# Swaps in a minibinder against a DUF1795 domain-containing protein

The target was a DUF1795 domain-containing protein from Enterobacteriaceae.

Target sequence: MPDYHFNEGQLTLPASGRDCTTHVLRLPELQAVLTISRDTLSGATALEDYVTAQIEKIKRDARHVQIPEPQFTDMKNGKRVCQFSCQAEISGLVHYQQQHIILSGKSLLALAWTLGHPFTEQDHQTWQNILASFVPRETVTE

Starting binder sequence: MSVEESLERFRDFLYRKMSGDEEFVAQVREVEREYREAGNATDEEALELYLIGVAILDRYRAYEVNRDQ

Predicted starting complex, target first:
């Protein structure tokens, strides 16, 4: 990755790197945190194995974990999506989270919406609107 | 247990998880104590910090999964 691009510009790097950056967006009026994380799956790791390992580590770190069966969807463009929800308690505090994970080749983009209260119908709608608003960048040569 | 006590325990857990160094954790804890004693946090801000910590812990787990593969 000789050039690394971000919102403010670009840097020339002396070697290739693995982009594991995370955007953390505070939305205090909604008492919510949105994260947008970049990652790369190793080798032959399947998305299902990655998600299973993540869930096992959540159960290691938290109490009273409730994670309904994750849902996997194959998209028309060859991308795969995993969605799951999580309710968990760490040190006496409870959080409620929705995760939406997009796999494109080996490149992984994870969006997580985390609340300090159970999701209402409006919270679910807000999350779906956020997801629906996602417009991936595409090359101009298309 | 108070929200503040719960948040302190979560913060200590997170720092230990990320650093593995008890001396570093103690230094960070002292800085946060000074910040709190200056009156810079409300219960809503404390909850927000917890949610940010959860997000950070999610990232740390992703690192662990990739390292273990």
């Amino acid at each position: 990755m000789p050039d690394y691009h971000f919102n403010e510009g670009q840097l020339t790097l002396p070697a290739s790197g693995r982009d594991c950056t995370t955007h953390v967006l505070r939305l205090p009026e909604l008492q919510a945190v949105l994260t947008i994380s970049r990652d790369t799956l190793s080798g032959a790791t399947a998305l299902e194995d990655y998600v299973t390992a993540q869930i096992e580590k959540i159960k290691r770190d938290a109490r009273h974990v409730q994670i309904p069966e994750p849902q996997f969807t194959d998209m028309k463009n060859g991308k795969r999506v995993c969605q799951f929800s999580c309710q968990a308690e760490i040190s006496g505090l409870v959080h409620y989270q929705q995760q939406h994970i997009i796999l494109s080749g080996k490149s992984l983009l994870a969006l997580a919406w985390t609340l300090g209260h159970p999701f209402t119908e409006q919270d679910h709608q807000t999350w779906q609107n956020i997801l629906a608003s996602f417009v991936p960048r595409e090359t101009v040569t298309e | 247990m108070s929200v503040e006590e719960s948040l302190e325990r979560f913060r200590d857990f997170l720092y230990r998880k990320m650093s593995g160094d008890e001396e570093f954790v103690a230094q960070v804890r002292e800085v946060e104590r000074e910040y709190r004693e200056a009156g810079n946090a409300t219960d809503e801000e404390a909850l927000e910090l917890y949610l940010i910590g959860v997000a950070i812990l999610d990232r740390y787990r992703a690192y662990e999964v990739n390292r273990d593969q």

All structures and binding effects described here were computed, and none was measured.

## 1. Position 3

The starting binder, the initial template, received a swap of V to I at position 3, and predicted affinity rose sharply. In helix 1, V3 had made no lasting contact with the target, whereas I3 packed against target L93. The extra carbon probably let the side chain reach this nonpolar residue.

Elsewhere, binder K17 gained packing against target D61, and binder E34 replaced E48 in a salt bridge with target R26. Binder Y50 lost its packing with target I90, as did binder V65 with target Q54. This mutant became the template.

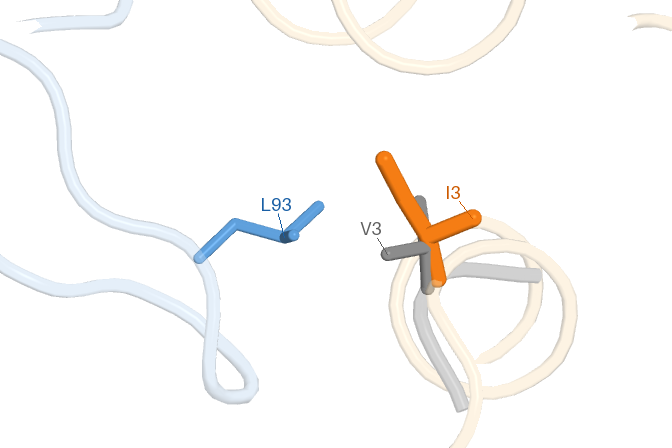
V to I at position 3 is shown beside target L93, with the old side chain in gray, the new one in orange and the target in blue. Dashes in these pictures mark polar contacts in a single prediction; only those that persist from model to model count as bonds in the text.

## 2. Position 54

Swapping V to I at position 54 was predicted to impair binding severely. Both side chains lay against target H95 from helix 3. Binder K17 lost its packing with target D61, although binder F10 and Y50 gained hydrogen bonds to target S91 and I90, respectively, and binder E48 paired again with target R26. These mixed changes did not explain so large a loss, and the template was kept.

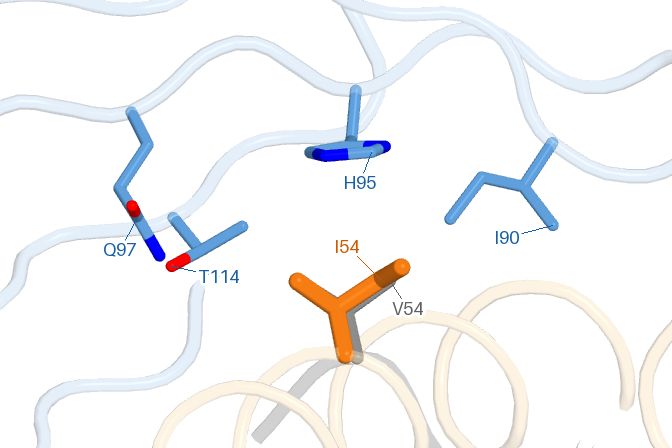
V to I at position 54 is shown with target I90, H95, Q97 and T114.

## 3. Position 54

With V to S at position 54, predicted affinity fell steeply. The valine had rested against target H95, but the serine mutant could not be placed reliably on the target. A small polar side chain probably filled this space poorly. The template retained V54.

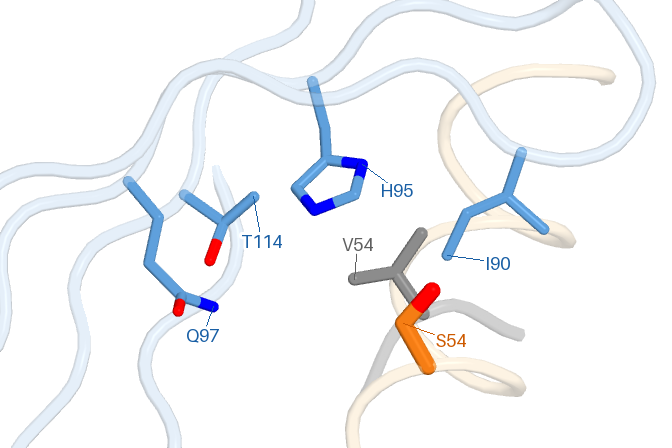
V to S at position 54 is shown with target I90, H95, Q97 and T114.

## 4. Position 17

A swap of K to L at position 17 was predicted to impair binding greatly and was not kept. In helix 1, K17 had both packed against target D61 and formed a salt bridge with it. L17 held no stable contact with the target. Leucine is shorter and uncharged, so the loss of the charge pair was a likely cause.

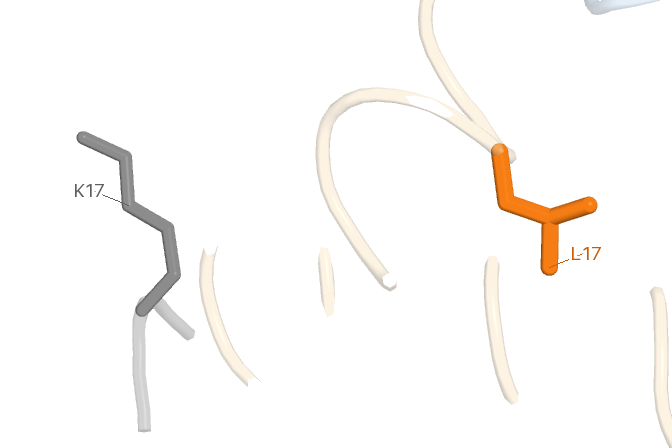
K to L at position 17 is shown with the old binder overlaid on the new pose and no target residue near enough to draw.

## 5. Position 17

The next mutant carried K to I at position 17, and predicted affinity fell far below that of the template, which stayed in place. No dependable binding arrangement emerged. Like leucine, isoleucine could not reproduce the salt bridge to target D61, suggesting that this site needed the charge and reach of lysine.

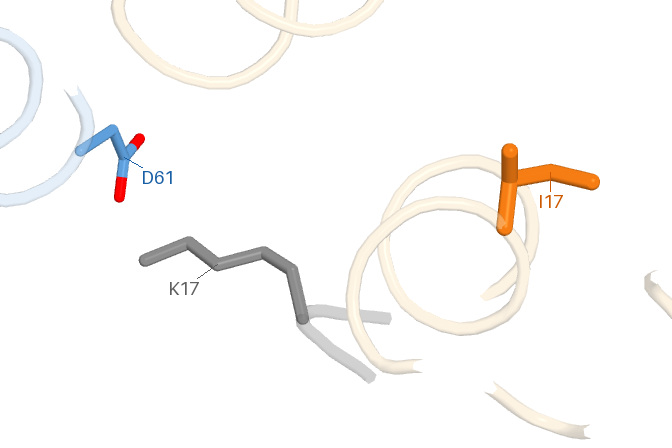
K to I at position 17 is shown near target D61, with the mutant overlaid on the template's pose.

## 6. Positions 10, 44 and 65

Together, F to K at position 10, E to Q at position 44 and V to T at position 65 were predicted to impair binding severely. In the template, F10 of helix 1 had packed against target I90. In helix 3, E44 had only grazed target Q31, while V65 had sat against target Y50, A53 and K57.

The mutant's placement was uncertain. Added polarity at the packing sites was a plausible cause, but no single swap could be blamed, and none was kept.

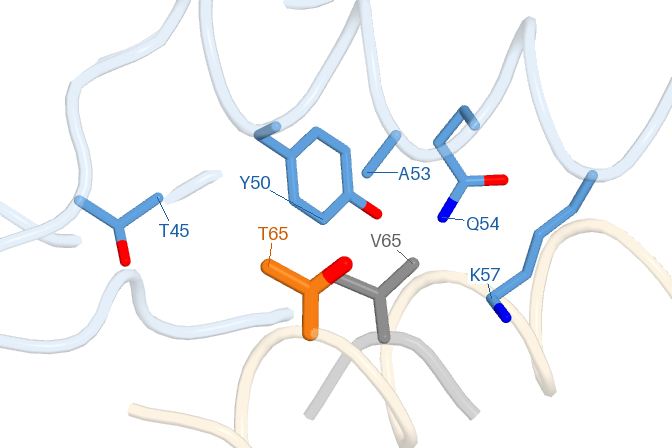
V to T at position 65 is shown on the template's pose, with target T45, Y50, A53, Q54 and K57.

## 7. Positions 10, 44 and 64

This mutant combined F to N at position 10, E to Y at position 44 and E to D at position 64, and predicted affinity fell sharply. Binder F10 had contacted target I90, binder E44 had lain at the edge of target Q31, and binder E64 in helix 3 had packed along target K57. The new complex was too uncertain to interpret. Shorter side chains at positions 10 and 64 may have given up packing, though their effects could not be separated from that of the bulky tyrosine. The template was unchanged.

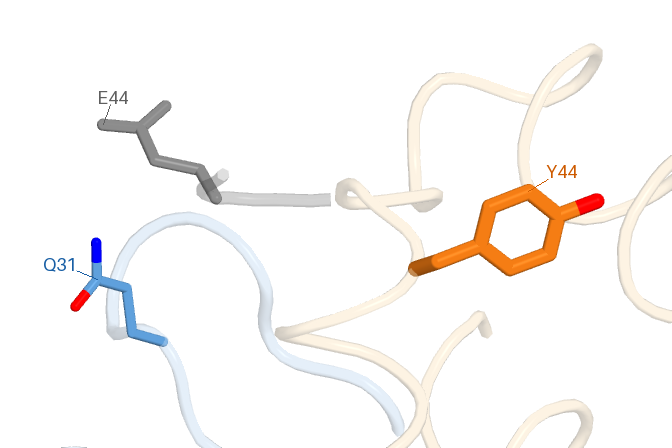
E to Y at position 44 is shown near target Q31, with the mutant superimposed on the template's pose.

## 8. Position 55

Changing A to T at position 55 caused a large fall in predicted affinity. In helix 3, A55 had made only light contact with V24, V33 and T35 on the target's strands, and the mutant had no well-defined placement. Threonine's branched side chain may have crowded this surface, and it also suits a helix less well than alanine. A55 was retained.

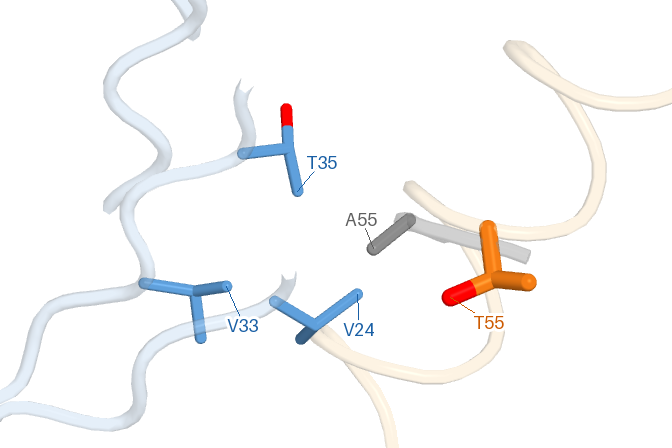
A to T at position 55 is shown facing target V24, V33 and T35.

## 9. Positions 10, 64 and 65

The combination of F to H at position 10, E to Q at position 64 and V to D at position 65 was predicted to impair binding greatly and was discarded. Binder F10 had packed with target I90, binder E64 with target K57, and binder V65 with target Y50, A53 and K57. The new contacts could not be established. As in mutant 6, both F10 and V65 gave way to more polar residues, consistent with a need for nonpolar packing at one or both sites.

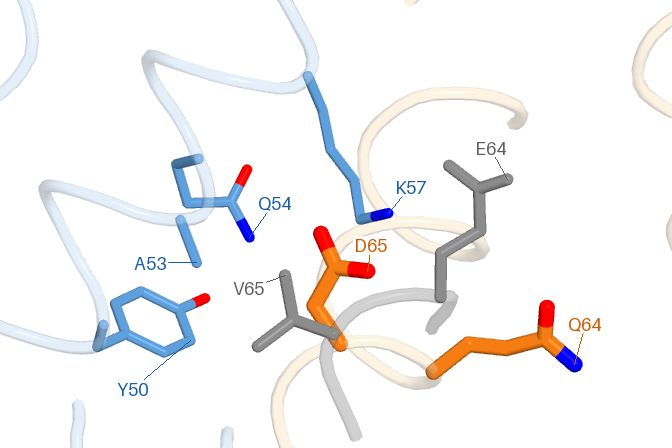
V to D at position 65 and E to Q at position 64 are shown on the template's pose, with target Y50, A53, Q54 and K57.

## 10. Position 57

After a swap of L to A at position 57, predicted affinity fell steeply. This helix 3 leucine had merely brushed target D61 and I90, yet the mutant lacked a reliable bound model. Such slight contacts did not account for the result, although L57 may have helped hold the binder's own helices together. It remained in the template.

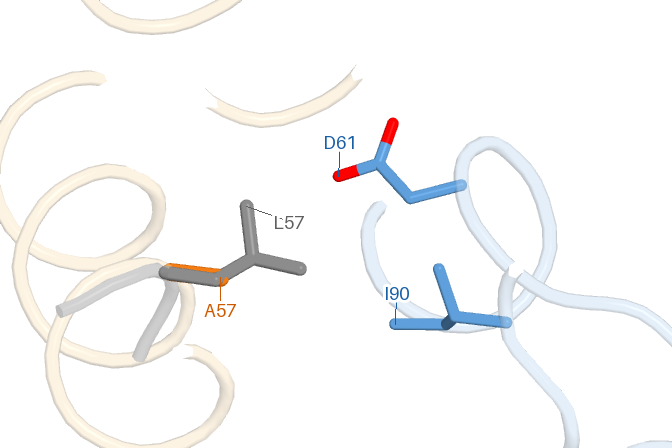
L to A at position 57 is shown with target D61 and I90.

## 11. Positions 6, 66 and 69

A mutant with S to A at position 6, N to D at position 66 and Q to R at position 69 was predicted to impair binding severely. In helix 1, A6 still packed against target L93 but lacked serine's hydrogen bond to the backbone of target S91. In helix 3, N66 had hydrogen-bonded to target D39. D66 instead packed and formed a salt bridge with target R18, while placing its negative charge near that of D39. At the binder's tail, R69 only skimmed target S42 and T45, losing the hydrogen bond that Q69 had made to T45.

Binder E64 gained a salt bridge to target K57, and binder K17 lost its packing with target D61. The lost hydrogen bonds and the repulsion may together have outweighed the new charge pairs. The template was kept.

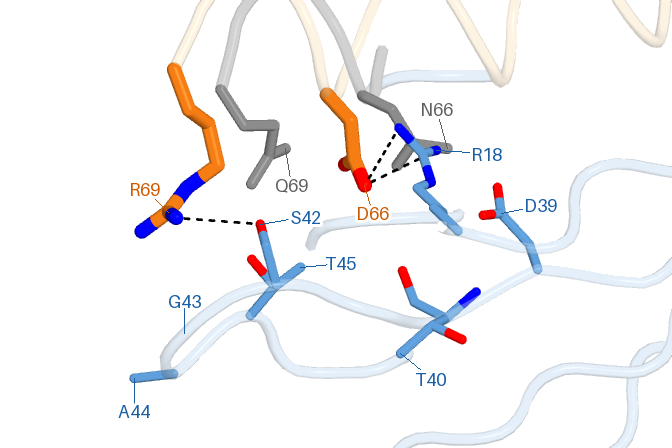
N to D at position 66 and Q to R at position 69 are shown with target residues including R18, D39, S42 and T45.

## 12. Position 61

Swapping R to Y at position 61 brought a large fall in predicted affinity. From helix 3, R61 had lain against target K57, I58 and D61 and formed a salt bridge with D61. The mutant could not be positioned with confidence. A rigid, neutral ring was probably a poor substitute for a flexible chain with a positive tip, and R61 stayed.

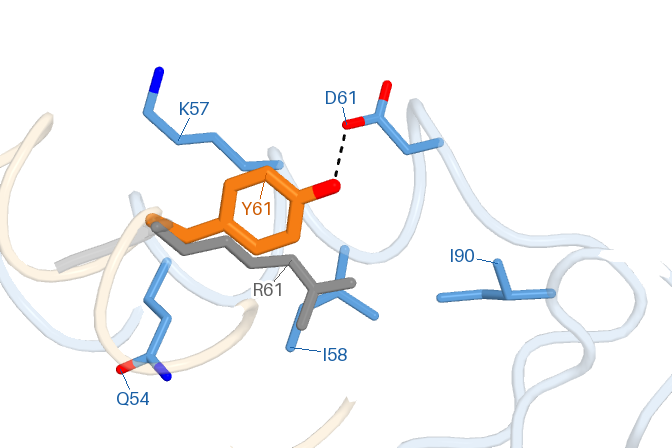
R to Y at position 61 is shown with target Q54, K57, I58, D61 and I90.

## 13. Position 13

The swap of F to M at position 13 was predicted to impair binding greatly. In the template, this helix 1 ring had packed against target D61 and I90, whereas the mutant's binding geometry was unresolved. Since methionine is also nonpolar, the size or flat shape of phenylalanine appeared to matter. The swap was not carried forward.

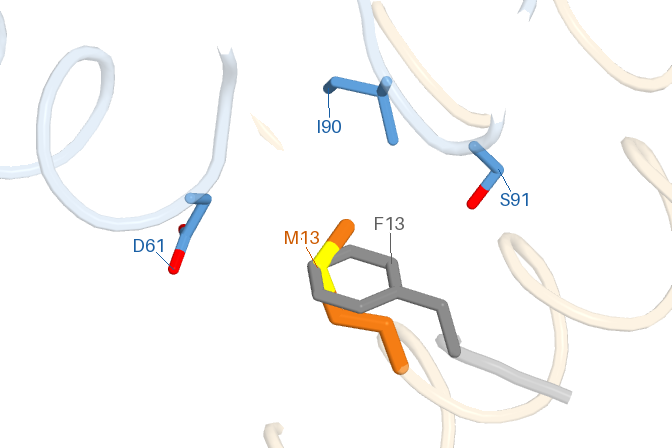
F to M at position 13 is shown with target D61, I90 and S91.

## 14. Position 50

With Y to I at position 50, predicted affinity fell sharply. Binder Y50 in helix 3 had packed against target L93, V94 and H95, and had hydrogen-bonded to H95 and the backbone of L93. No trustworthy complex was obtained for the mutant. Isoleucine has neither the ring nor the hydroxyl group, so it probably sacrificed both packing and hydrogen bonding. The template kept its tyrosine.

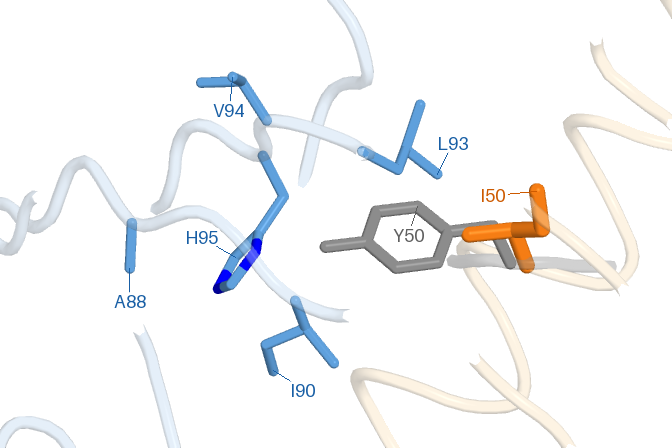
Y to I at position 50 is shown with target A88, I90, L93, V94 and H95.

## 15. Positions 6, 61 and 65

Combining S to A at position 6, R to Y at position 61 and V to S at position 65 was predicted to impair binding severely. Binder A6 stayed against target L93 but lost the hydrogen bond to the target S91 backbone. Binder Y61 preserved the packing with target K57, I58 and D61, although a hydrogen bond replaced the salt bridge to D61. Binder S65 still met target A53 but no longer packed with target Y50 or K57, and binder K17 lost its packing with target D61.

The result agreed with mutant 12, where the tyrosine swap alone had been costly, but the shares of the other swaps were unknown. None entered the template.

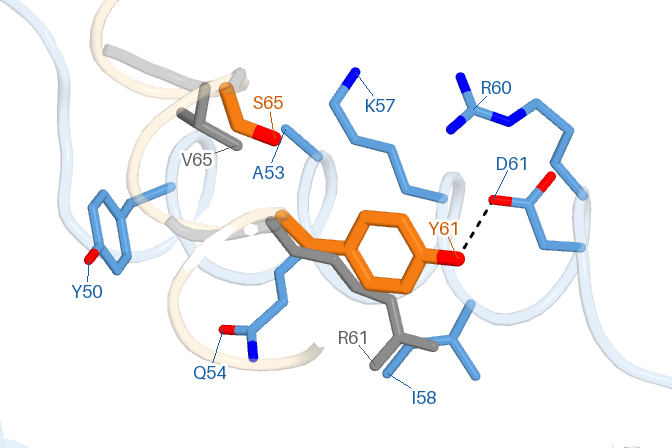
R to Y at position 61 and V to S at position 65 are shown with target residues including Y50, A53, K57, I58 and D61.

## 16. Positions 18, 54 and 66

This mutant carried M to V at position 18, V to I at position 54 and N to R at position 66, and predicted affinity rose. Position 18 in helix 1 had no lasting target contact before or after, and position 54 remained against target H95. Where binder N66 had hydrogen-bonded to target D39, R66 formed a salt bridge with it and packed along target R18, C20 and D39, despite the like charge of R18. Elsewhere, binder L7 gained packing with target L93, binder I52 gained packing with target V33, and binder E48 regained its salt bridge to target R26.

The long, positive arginine offered the most visible explanation, but no mutant isolated it. The swap at position 54 had been strongly unfavorable alone in mutant 2, so its companions apparently offset or altered its effect. The mutant became the template, with all three swaps carried forward.

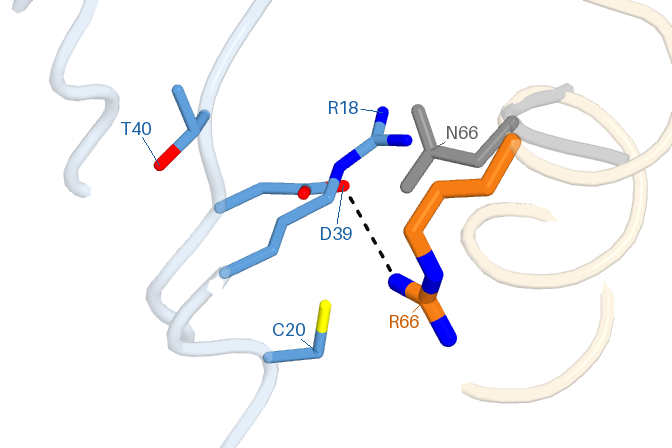
N to R at position 66 is shown with target R18, C20, D39 and T40.

## 17. Positions 3, 10 and 65

On the new template, I to L at position 3, F to G at position 10 and V to S at position 65 produced a steep fall in predicted affinity. Binder I3 had rested against target L93, binder F10 against target I90, and binder V65 against target Y50 and K57. The mutant had no reliable placement. Glycine and serine removed nonpolar surface, and glycine may also have loosened helix 1, but the individual effects were not separable. The swaps were dropped.

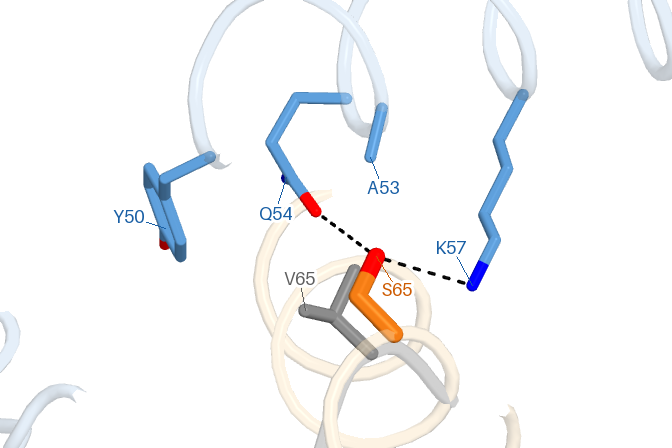
V to S at position 65 is shown on the template's pose, with target Y50, A53, Q54 and K57.

## 18. Positions 10, 13 and 51

Swaps of F to N at position 10, F to L at position 13 and L to R at position 51 were jointly predicted to impair binding greatly. Both binder rings had contacted target I90, and F13 had also met target D61. In helix 3, L51 had nestled against target V33, T114, L115 and G116. The mutant's contacts could not be assigned. Losing the rings, or putting a charge into the largely nonpolar site of L51, could each have contributed. The template stood.

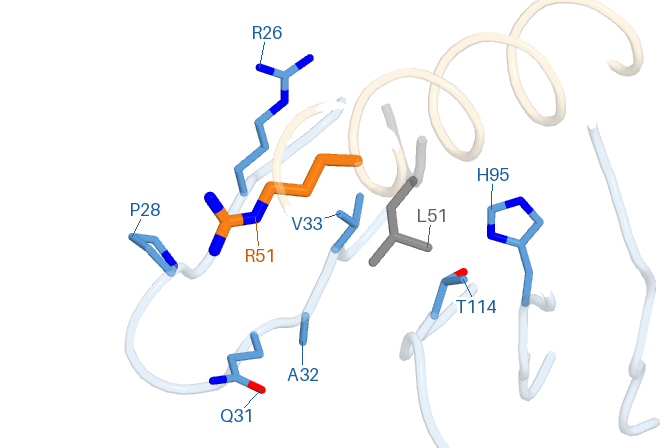
L to R at position 51 is shown on the template's pose, with target residues including R26, V33, H95 and T114.

## 19. Position 1

A swap of M to Q at position 1 left predicted affinity essentially unchanged. At the binder's N-terminus, M1 had only grazed target S91, and Q1 made no persistent contact. Binder R59 lost its packing with target T22 at no evident cost. The terminal side chain probably contributed little, and the template kept M1.

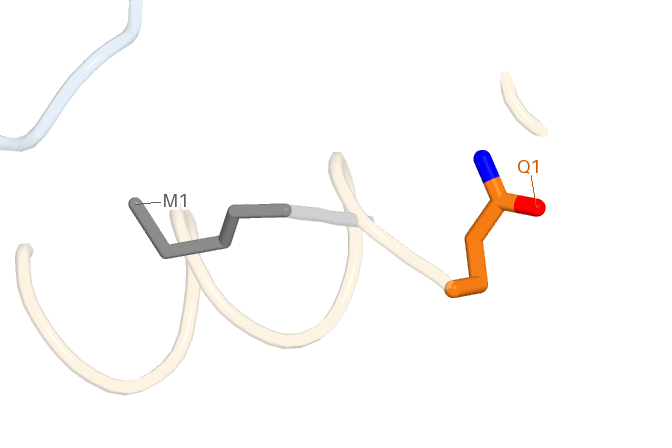
M to Q at position 1 is shown with the old binder overlaid on the new pose and no target residue within drawing range.

## The final design

Mutant 16 was the best design overall. It differed from the start by V to I at position 3, M to V at position 18, V to I at position 54 and N to R at position 66. Its predicted affinity was far above that of the starting binder, and its interface was modelled with confidence.

Final binder sequence: MSIEESLERFRDFLYRKVSGDEEFVAQVREVEREYREAGNATDEEALELYLIGIAILDRYRAYEVRRDQ

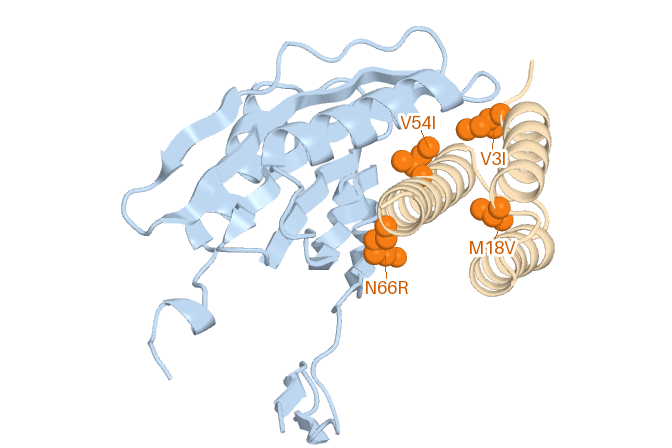
The whole final complex is shown with the target in pale blue, the binder in pale orange and the side chains that differ from the start as orange spheres.

## What the target wanted from a binder

The predictions favored nonpolar packing around target I90 and L93, supplied from helix 1 by I3, F13 and probably F10, which was changed only alongside other residues. Against the target's strands, they favored a hydrogen-bonding aromatic residue at binder position 50 and a small one at 55. Binder L51 and V65 provided further nonpolar packing and S6 a hydrogen bond to the target backbone, though none was tested alone. Position 54 suited valine, with isoleucine accepted only alongside the swaps at 18 and 66.

Long, positive side chains were favored opposite the target's aspartates: binder K17 and R61 at target D61 and, less certainly, binder R66 at target D39. In the final model, acidic binder residues also paired with target R26 (E34 and E48) and target K57 (D68), but these were never varied.

The predictions disfavored neutral replacements at binder positions 17 and 61, loss of the rings at 13 and 50, serine at 54, threonine at 55, and trimming L57 despite its slight target contact. Every combination that put a polar residue at position 10 or 65 also lowered predicted affinity sharply.